# Substitutions in a minibinder against phosphoribosylanthranilate isomerase

Target, phosphoribosylanthranilate isomerase from Cytophagia (possibly one domain of it): MRIIIMSLKCFVKVGSVNNLSDARYFSAMNVNLLGFKLMDKNEDSITLESLNEIKNWISGVEIIGEFGNSNINYINGFIKNFSFDYIQVNYPCLIEDVEFDKNKVILNINEFKKINPENILDDLLVNYKDVFLINIDFKNEESLILLNKLFEKNFKVLNGFNHSIPFIKTMINQKKFYGISIKGNNEIRPGYKDYSSFSDVLEFLNETN

Starting binder: MDFEDLLVEFKKAFEKFIDKNEGNMTPEEQREFRRLMFIFFAFFRLEFRIQEKHNRKDFGTAGFILEKVIRFLRRFLR

Computed backbone of the complex, before any changes:
Amino acid sequence: MRIIIMSLKCFVKVGSVNNLSDARYFSAMNVNLLGFKLMDKNEDSITLESLNEIKNWISGVEIIGEFGNSNINYINGFIKNFSFDYIQVNYPCLIEDVEFDKNKVILNINEFKKINPENILDDLLVNYKDVFLINIDFKNEESLILLNKLFEKNFKVLNGFNHSIPFIKTMINQKKFYGISIKGNNEIRPGYKDYSSFSDVLEFLNETN
Amino acid sequence: MDFEDLLVEFKKAFEKFIDKNEGNMTPEEQREFRRLMFIFFAFFRLEFRIQEKHNRKDFGTAGFILEKVIRFLRRFLR
């Protein structure tokens, strides 16, 4: 076992984090980005006070503010009061009105049926060409198709939809994605979390040659 | 010796222990031990970074995991 290899086999974003224990676990797993729920009118979201406290107990990760479908004024209020490394917003969003560096925006695509498939690529190329990452956060037969199309258009794309180890190995070998995106607060049922599905993936990604 | 050198020395000791005791462990015991060591080093590194950043001398999680490692190792001591 080589302990000195501190980088993962691919880039990893863990999102939807809303508590200290999860933040510490994923920070210990060497993930690249840690995303915190800051959404308007969302009971699972945390406050900036909580985020500032959690920040003192983690290290080695960059911090994303995750705002979902929140309105622009709400997002700008947070940006003014915290130095995020990145922010994440759901497609579509008027990111030109967000008071943040566009190349540090992560665009989350969590619904495909809301979007005309023929027009999404054109819209992304025209209005979102400067974003840092696009995360594909829905699971159906269109997920991989959209990932491949965005990759062919030179977007940096996260796999947010299929975390089986064989699939991840194939994607790493083909170099057709930027990395993976995992939901850190993954409830199987109301009030129940399951880390087991991701602990094997994170352990695999932390293995040294 | 810095932190990275310390980790290398722990890794060397770990590999020697595995090599010496591999015939005495089931595949599942080997997997359990490797997972315990992985988690130990993960939290030890996190808590070490926090100690450097905030001068907080709190290795509670790493220390708890180390107790589990020692208990596991006692299965093979005589």
């Amino acid at each position: 076992m080589r302990i000195i290899i501190m980088s993962l086999k691919c880039f990893v974003k863990v999102g939807s984090v809303n508590n200290l224990s999860d933040a510490r676990y994923f920070s210990a797993m060497n993930v690249n980005l840690l995303g915190f729920k800051l959404m308007d009118k969302n009971e699972d979201s945390i406050t900036l006070e909580s985020l500032n406290e959690i920040k003192n107990w983690i290290s080695g990760v960059e911090i994303i503010g995750e705002f979902g479908n929140s309105n622009i004024n709400y997002i700008n209020g947070f940006i003014k009061n915290f130095s995020f490394d990145y922010i994440q917003v759901n497609y579509p969003c008027l990111i030109e009105d967000v008071e943040f560096d566009k190349n540090k925006v992560i665009l989350n695509i969590n619904e495909f049926k809301k979007i005309n498939p023929e027009n999404i690529l054109d819209d992304l190329l025209v209005n979102y060409k400067d974003v840092f990452l696009i995360n594909i956060d829905f699971k159906n037969e269109e997920s991989l198709i959209l990932l491949n199309k965005l990759f062919e258009k030179n977007f940096k794309v996260l796999n947010g939809f299929n975390h089986s180890i064989p699939f991840i190995k194939t994607m790493i070998n083909q170099k057709k994605f930027y990395g993976i995106s995992i939901k850190g607060n993954n409830e199987i049922r109301p009030g129940y979390k399951d880390y087991s599905s991701f602990s094997d993936v994170l352990e695999f990604l932390n293995e040294t040659n | 010796m810095d932190f990275e050198d310390l980790l290398v020395e722990f890794k060397k000791a770990f590999e020697k222990f595995i090599d010496k005791n591999e015939g005495n462990m089931t595949p599942e015991e080997q997997r359990e031990f490797r997972r315990l060591m992985f988690i130990f080093f993960a939290f030890f590194r996190l808590e070490f970074r926090i100690q450097e950043k905030h001068n907080r001398k709190d290795f509670g999680t790493a220390g708890f995991i180390l107790e589990k490692v020692i208990r596991f190792l006692r299965r093979f001591l005589r």

All structures and effects on binding are computed, and none has been tested by experiment.

Step 1. Phe14Met+Glu47Gln is predicted to be harmful. Binder Glu47, in helix 2, forms a salt bridge with target Arg24, whereas Phe14 in helix 1 has no steady target contact. The variant cannot be placed confidently on the target. Losing the charge opposite Arg24 is a plausible cause, though Met14 could also disturb the binder's fold.

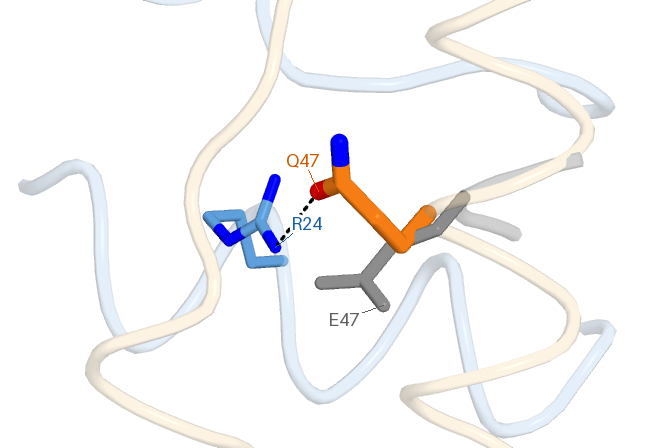
Glu47Gln beside target Arg24, with the old side chain gray, the new one orange and target residues blue, as in all close-ups. In every panel, a dashed line is a polar contact in that particular model; the discussion ignores those that don't recur across predictions.

Step 2. With Phe41Lys+Leu46Arg, predicted affinity falls sharply. Binder Leu46 lies against target Arg24, Ala28 and Ile58, while Phe41 makes no consistent contact. No reliable binding mode emerges. Arginine at 46 would bring positive charge into a largely nonpolar site beside Arg24, although Lys41 may share responsibility.

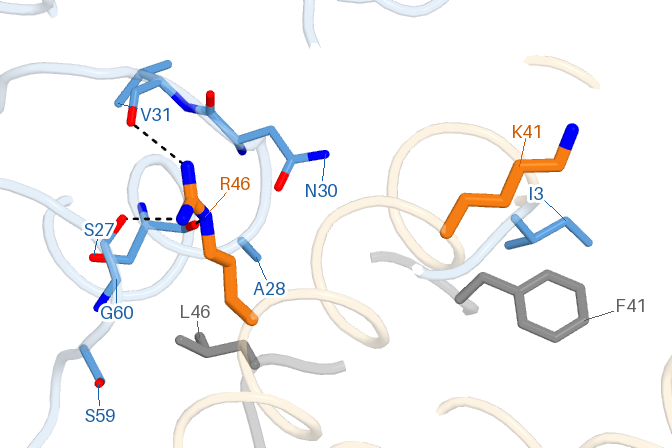
Phe41Lys+Leu46Arg with target residues including Ile3, Ser27, Ala28 and Ser59.

Step 3. Ile39Glu+Ala42Gly is predicted to be helpful and becomes the running best. Binder Ile39 only grazes target Met29, and Glu39 likewise brushes Tyr25 and Met29. Gly42 gives up most of alanine's contact with target Ala28. Elsewhere, binder Arg35 gains packing against target Ser199, and Phe38 against Leu202. Helix 2 may settle closer without the alanine methyl group, but neither substitution is tested alone.

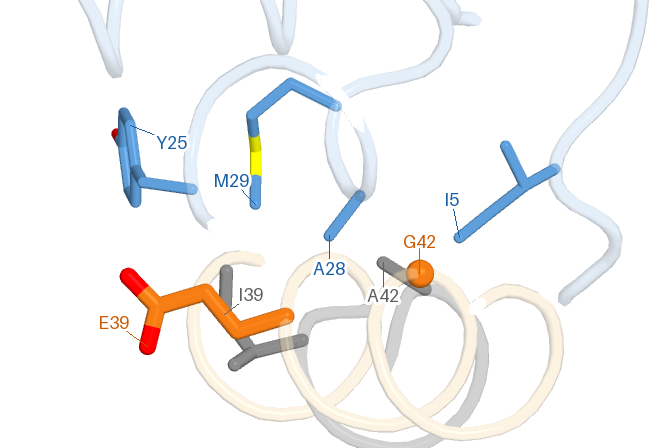
Ile39Glu+Ala42Gly near target Tyr25, Ala28 and Met29.

Step 4. Predicted affinity rises with Arg34Lys+Ile50Val, and both are carried forward. Where binder Arg34 scarcely reaches target Glu203, Lys34 rests against it and forms a salt bridge with Glu207. The smaller Val50 preserves isoleucine's contacts with target Trp57 and Ile58. Binder His54 gains hydrogen bonds to the backbone of target Lys55 and Ile58, and binder Arg56 meets target Asn56, although Leu46 loses contact with target Ser59. Improvements at either end of helix 2 could account for the result.

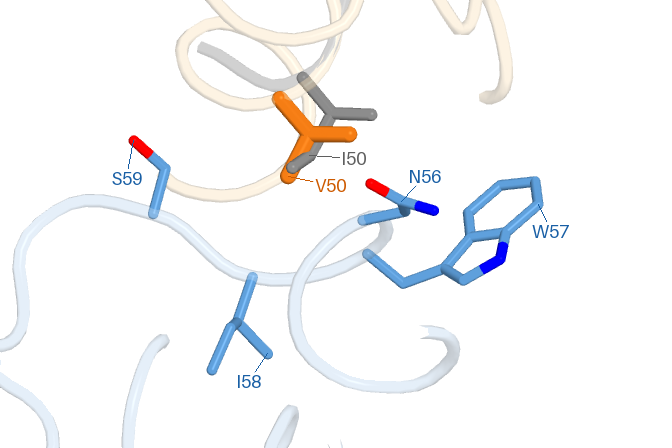
Ile50Val beside target Asn56, Trp57, Ile58 and Ser59.

Step 5. Lys11Glu+Asp58Arg is predicted to be very harmful. Binder Lys11, in helix 1, packs against target Ile5, whereas the shorter Glu11 only skims Arg2, Ile3 and Ile4. In the binder loop, Arg58 loses aspartate's faint contact with target Trp57. Binder Lys34 also parts from target Glu203 and Glu207, and Phe38 from Leu202. New contacts from binder Glu39 and Lys53 apparently cannot offset these losses.

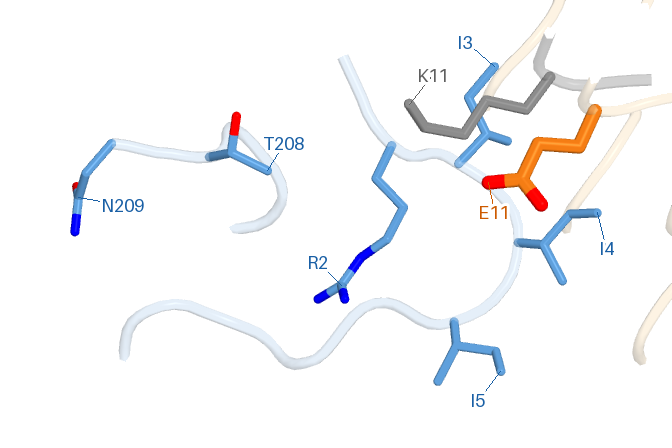
Lys11Glu near target Arg2, Ile3, Ile4 and Ile5.

Step 6. Leu46Phe+Asp58Ser lowers predicted affinity. Binder Phe46 touches the same target residues as leucine (Arg24, Ser27, Ala28 and Ile58), and Ser58 has no steady partner. The backbone hydrogen bonds to target Lys55 and Ile58 pass from binder His54 to Lys53, and binder Arg56 leaves target Asn56. Either the bulkier ring or the altered loop may shift this end of the helix.

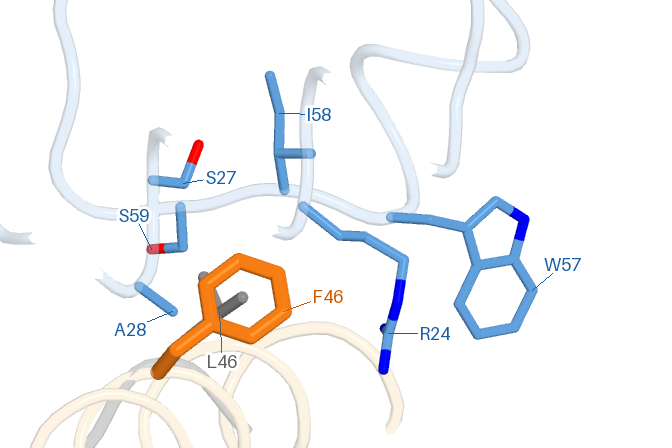
Leu46Phe among target Arg24, Ser27, Ala28 and Ile58.

Step 7. For Leu46Tyr+Asp58Leu, predicted affinity falls steeply, and the modeled complex is too uncertain to assign contacts. Tyrosine adds bulk and a hydroxyl where binder Leu46 fits against target Ala28 and Ile58, which may be hard to accommodate. As in step 6, however, binder Asp58 is also replaced, and it could support its loop despite little target contact.

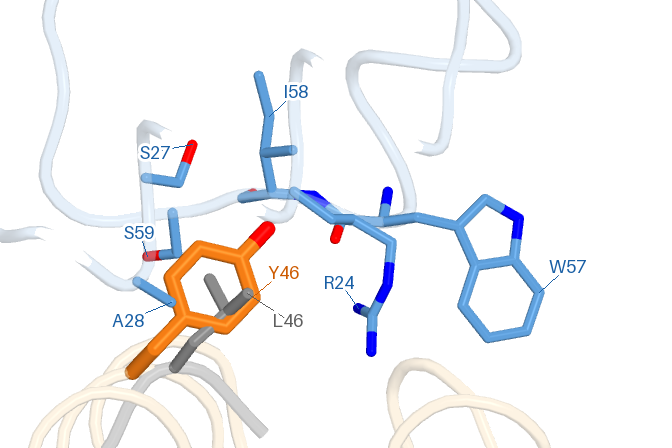
Leu46Tyr, laid onto the earlier design's pose, near target Arg24, Ser27, Ala28 and Ile58.

Step 8. Glu52Phe+His54Val is predicted to be harmful. Binder position 52 stays clear of the target with either side chain. Val54 contacts target Asn56 and Trp57 but lacks the polar ring with which histidine can bond to the backbone of Lys55 and Ile58. Binder Lys53 picks up only the Ile58 bond, and Arg56 loses target Asn56. Nonpolar packing seems a poor replacement here.

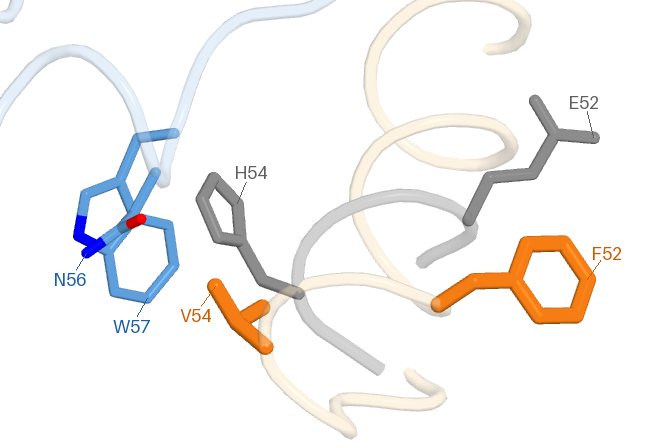
Glu52Phe+His54Val near target Asn56 and Trp57, with the old binder laid onto the new pose.

Step 9. Glu47Lys+Glu52Met brings a large fall in predicted affinity. Binder Glu52 has no steady target partner, but Lys47 replaces the salt bridge to target Arg24 with a like charge. No dependable placement is found. Together with step 1, this suggests that position 47 needs an acid, though both steps include a second substitution.

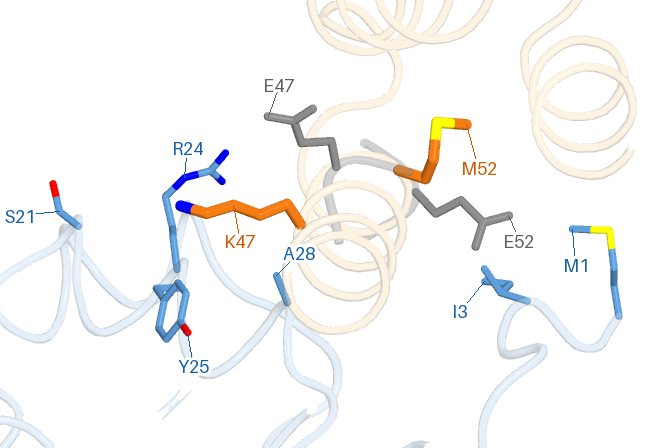
Glu47Lys+Glu52Met, laid onto the earlier design's pose, with target residues including Ser21, Arg24 and Tyr25.

Step 10. Predicted affinity falls with Arg31Gln+Glu52Leu. Binder Arg31 lightly touches target Asp200, and Gln31 just reaches Glu203 instead. Leu52 remains off the interface, and Lys34 stops packing against target Glu203. These small changes do not clearly explain the outcome, although every replacement of binder Glu52 so far accompanies a decline.

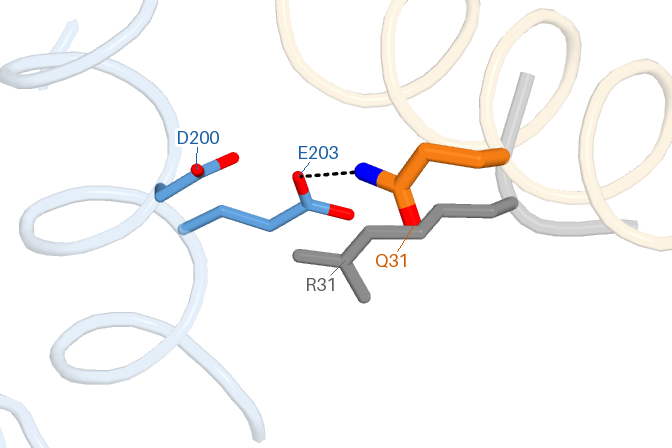
Arg31Gln near target Asp200 and Glu203.

Step 11. Arg45Gln+Leu46Asn is predicted to be strongly harmful. In the running best, binder Arg45 brushes target Met6 and Asn30, and Leu46 fills the site around Ala28 and Ile58. The variant has no well-defined position on the target. Small, polar asparagine is probably a poor match for that site, but a contribution from Gln45 cannot be excluded.

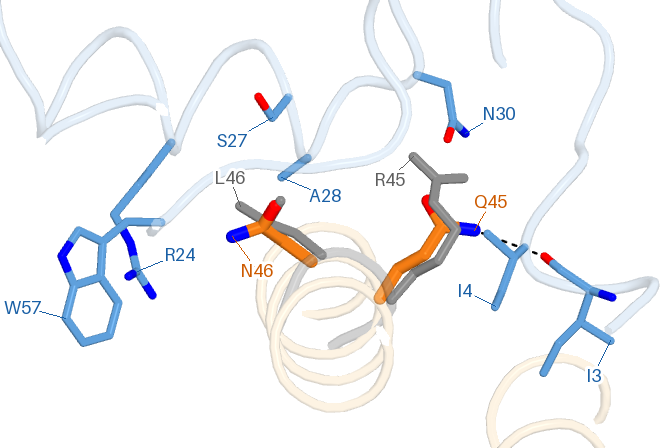
Arg45Gln+Leu46Asn with target residues including Arg24, Ser27, Ala28 and Asn30.

Step 12. Glu4Tyr+Phe43Ile lowers predicted affinity greatly. Neither residue at binder position 4 engages the target. The ring of binder Phe43 spans target Arg24, Tyr25 and Ala28, whereas Ile43 reaches only Ala28. The loss of a broad aromatic face against the arginine and tyrosine is the likelier explanation.

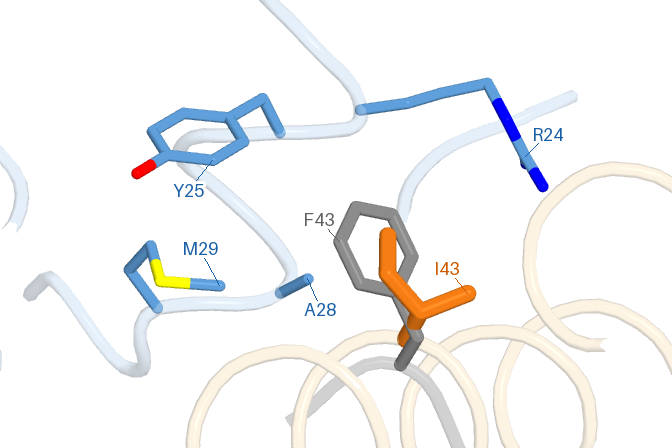
Phe43Ile opposite target Arg24, Tyr25, Ala28 and Met29.

Step 13. Glu4Ala+Arg49Gln is predicted to be harmless but brings no gain, so the running best stands. Binder Ala4 stays away from the target, and Gln49, like arginine, only skirts target Ser59 and Gly60. Binder Leu46 regains contact with Ser59. Neither original charge appears important to the interface.

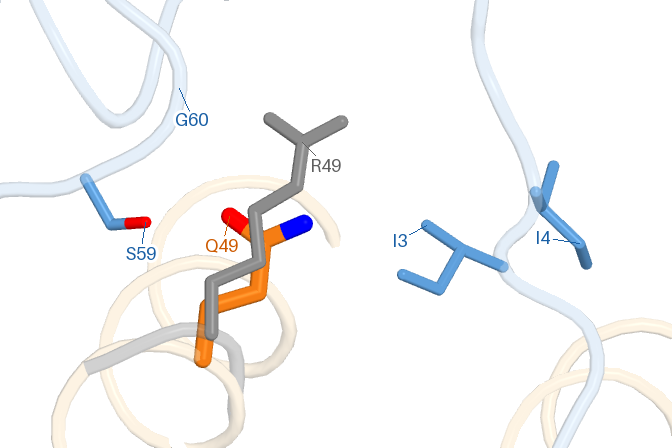
Arg49Gln near target Ile3, Ile4, Ser59 and Gly60.

Step 14. Predicted affinity is about unchanged with Arg31Ala+Glu39Gln, and the pair is not kept. Binder Ala31 loses arginine's marginal contact with target Asp200, while Gln39 grazes Met29 and Ser199 as glutamate does. Packing against target Glu203 passes from binder Lys34 to Arg35. Both charges seem dispensable, which points tentatively to Leu52 as the liability in step 10.

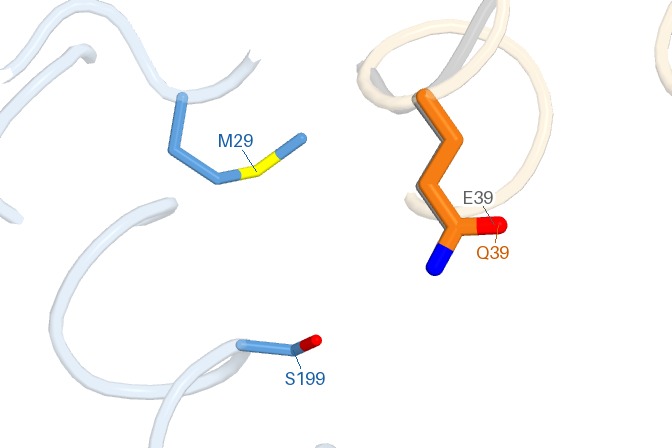
Glu39Gln near target Met29 and Ser199.

Step 15. Phe41Leu+Lys53Gln is predicted to be helpful and is retained. Binder Phe41 rests on target Ile5 in the running best, and Leu41 touches it more lightly. Gln53 turns lysine's glancing contact with target Ser59 into a hydrogen bond, a role suited to its amide. Binder Asp2 gains a salt bridge with target Arg2, and Leu46 again meets Ser59. These additions may outweigh the reduced packing, though the two substitutions are not separated.

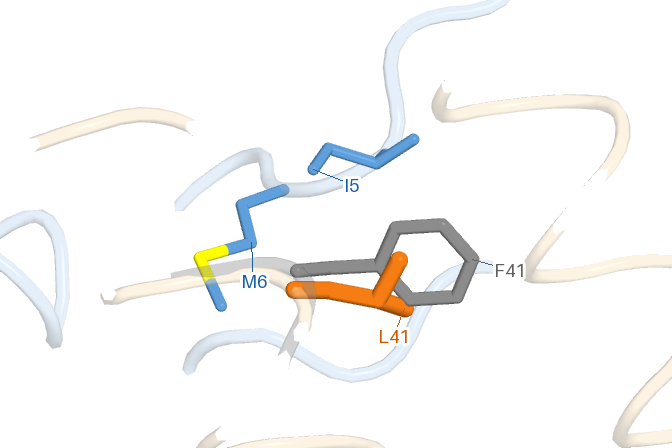
Phe41Leu beside target Ile5 and Met6.

The best design overall comes from step 15 and carries Arg34Lys+Ile39Glu+Phe41Leu+Ala42Gly+Ile50Val+Lys53Gln. Its predicted affinity is far above that of the start, and its interface is modeled with confidence.

Final binder: MDFEDLLVEFKKAFEKFIDKNEGNMTPEEQREFKRLMFEFLGFFRLEFRVQEQHNRKDFGTAGFILEKVIRFLRRFLR

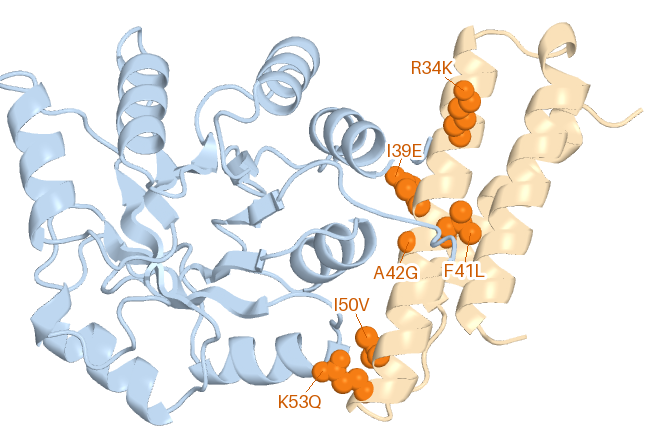
The final complex, with the target pale blue, the binder pale orange and side chains that differ from the start shown as orange spheres.

For this target, the predictions favor an interface built around binder helix 2. At its center are an aromatic residue at 43 against target Arg24 and Tyr25, leucine at 46 against Ala28 and Ile58, and an acid at 47 paired with Arg24. At one end, binder Phe38 covers target Met6, Met29 and Leu202, and Arg35 pairs with Asp200 and Glu203, although neither position is varied. At the other, the models favor a compact nonpolar residue at 50 against target Trp57 and Ile58, with polar Gln53 and His54 bonding to Ser59 and the nearby backbone. Binder Asp2, Asp5, Leu7, Val8 and Lys11 add contacts with the target's N-terminal segment, and glycine suits position 42 opposite Ala28.

The predictions disfavor charged, polar or aromatic replacements at binder position 46, loss of the acid at 47 or the ring at 43, valine at 54 and glutamate at 11. Replacing binder Glu52 or Asp58 also warrants caution despite their minimal target contact. Because every step pairs two substitutions, these preferences remain inferences.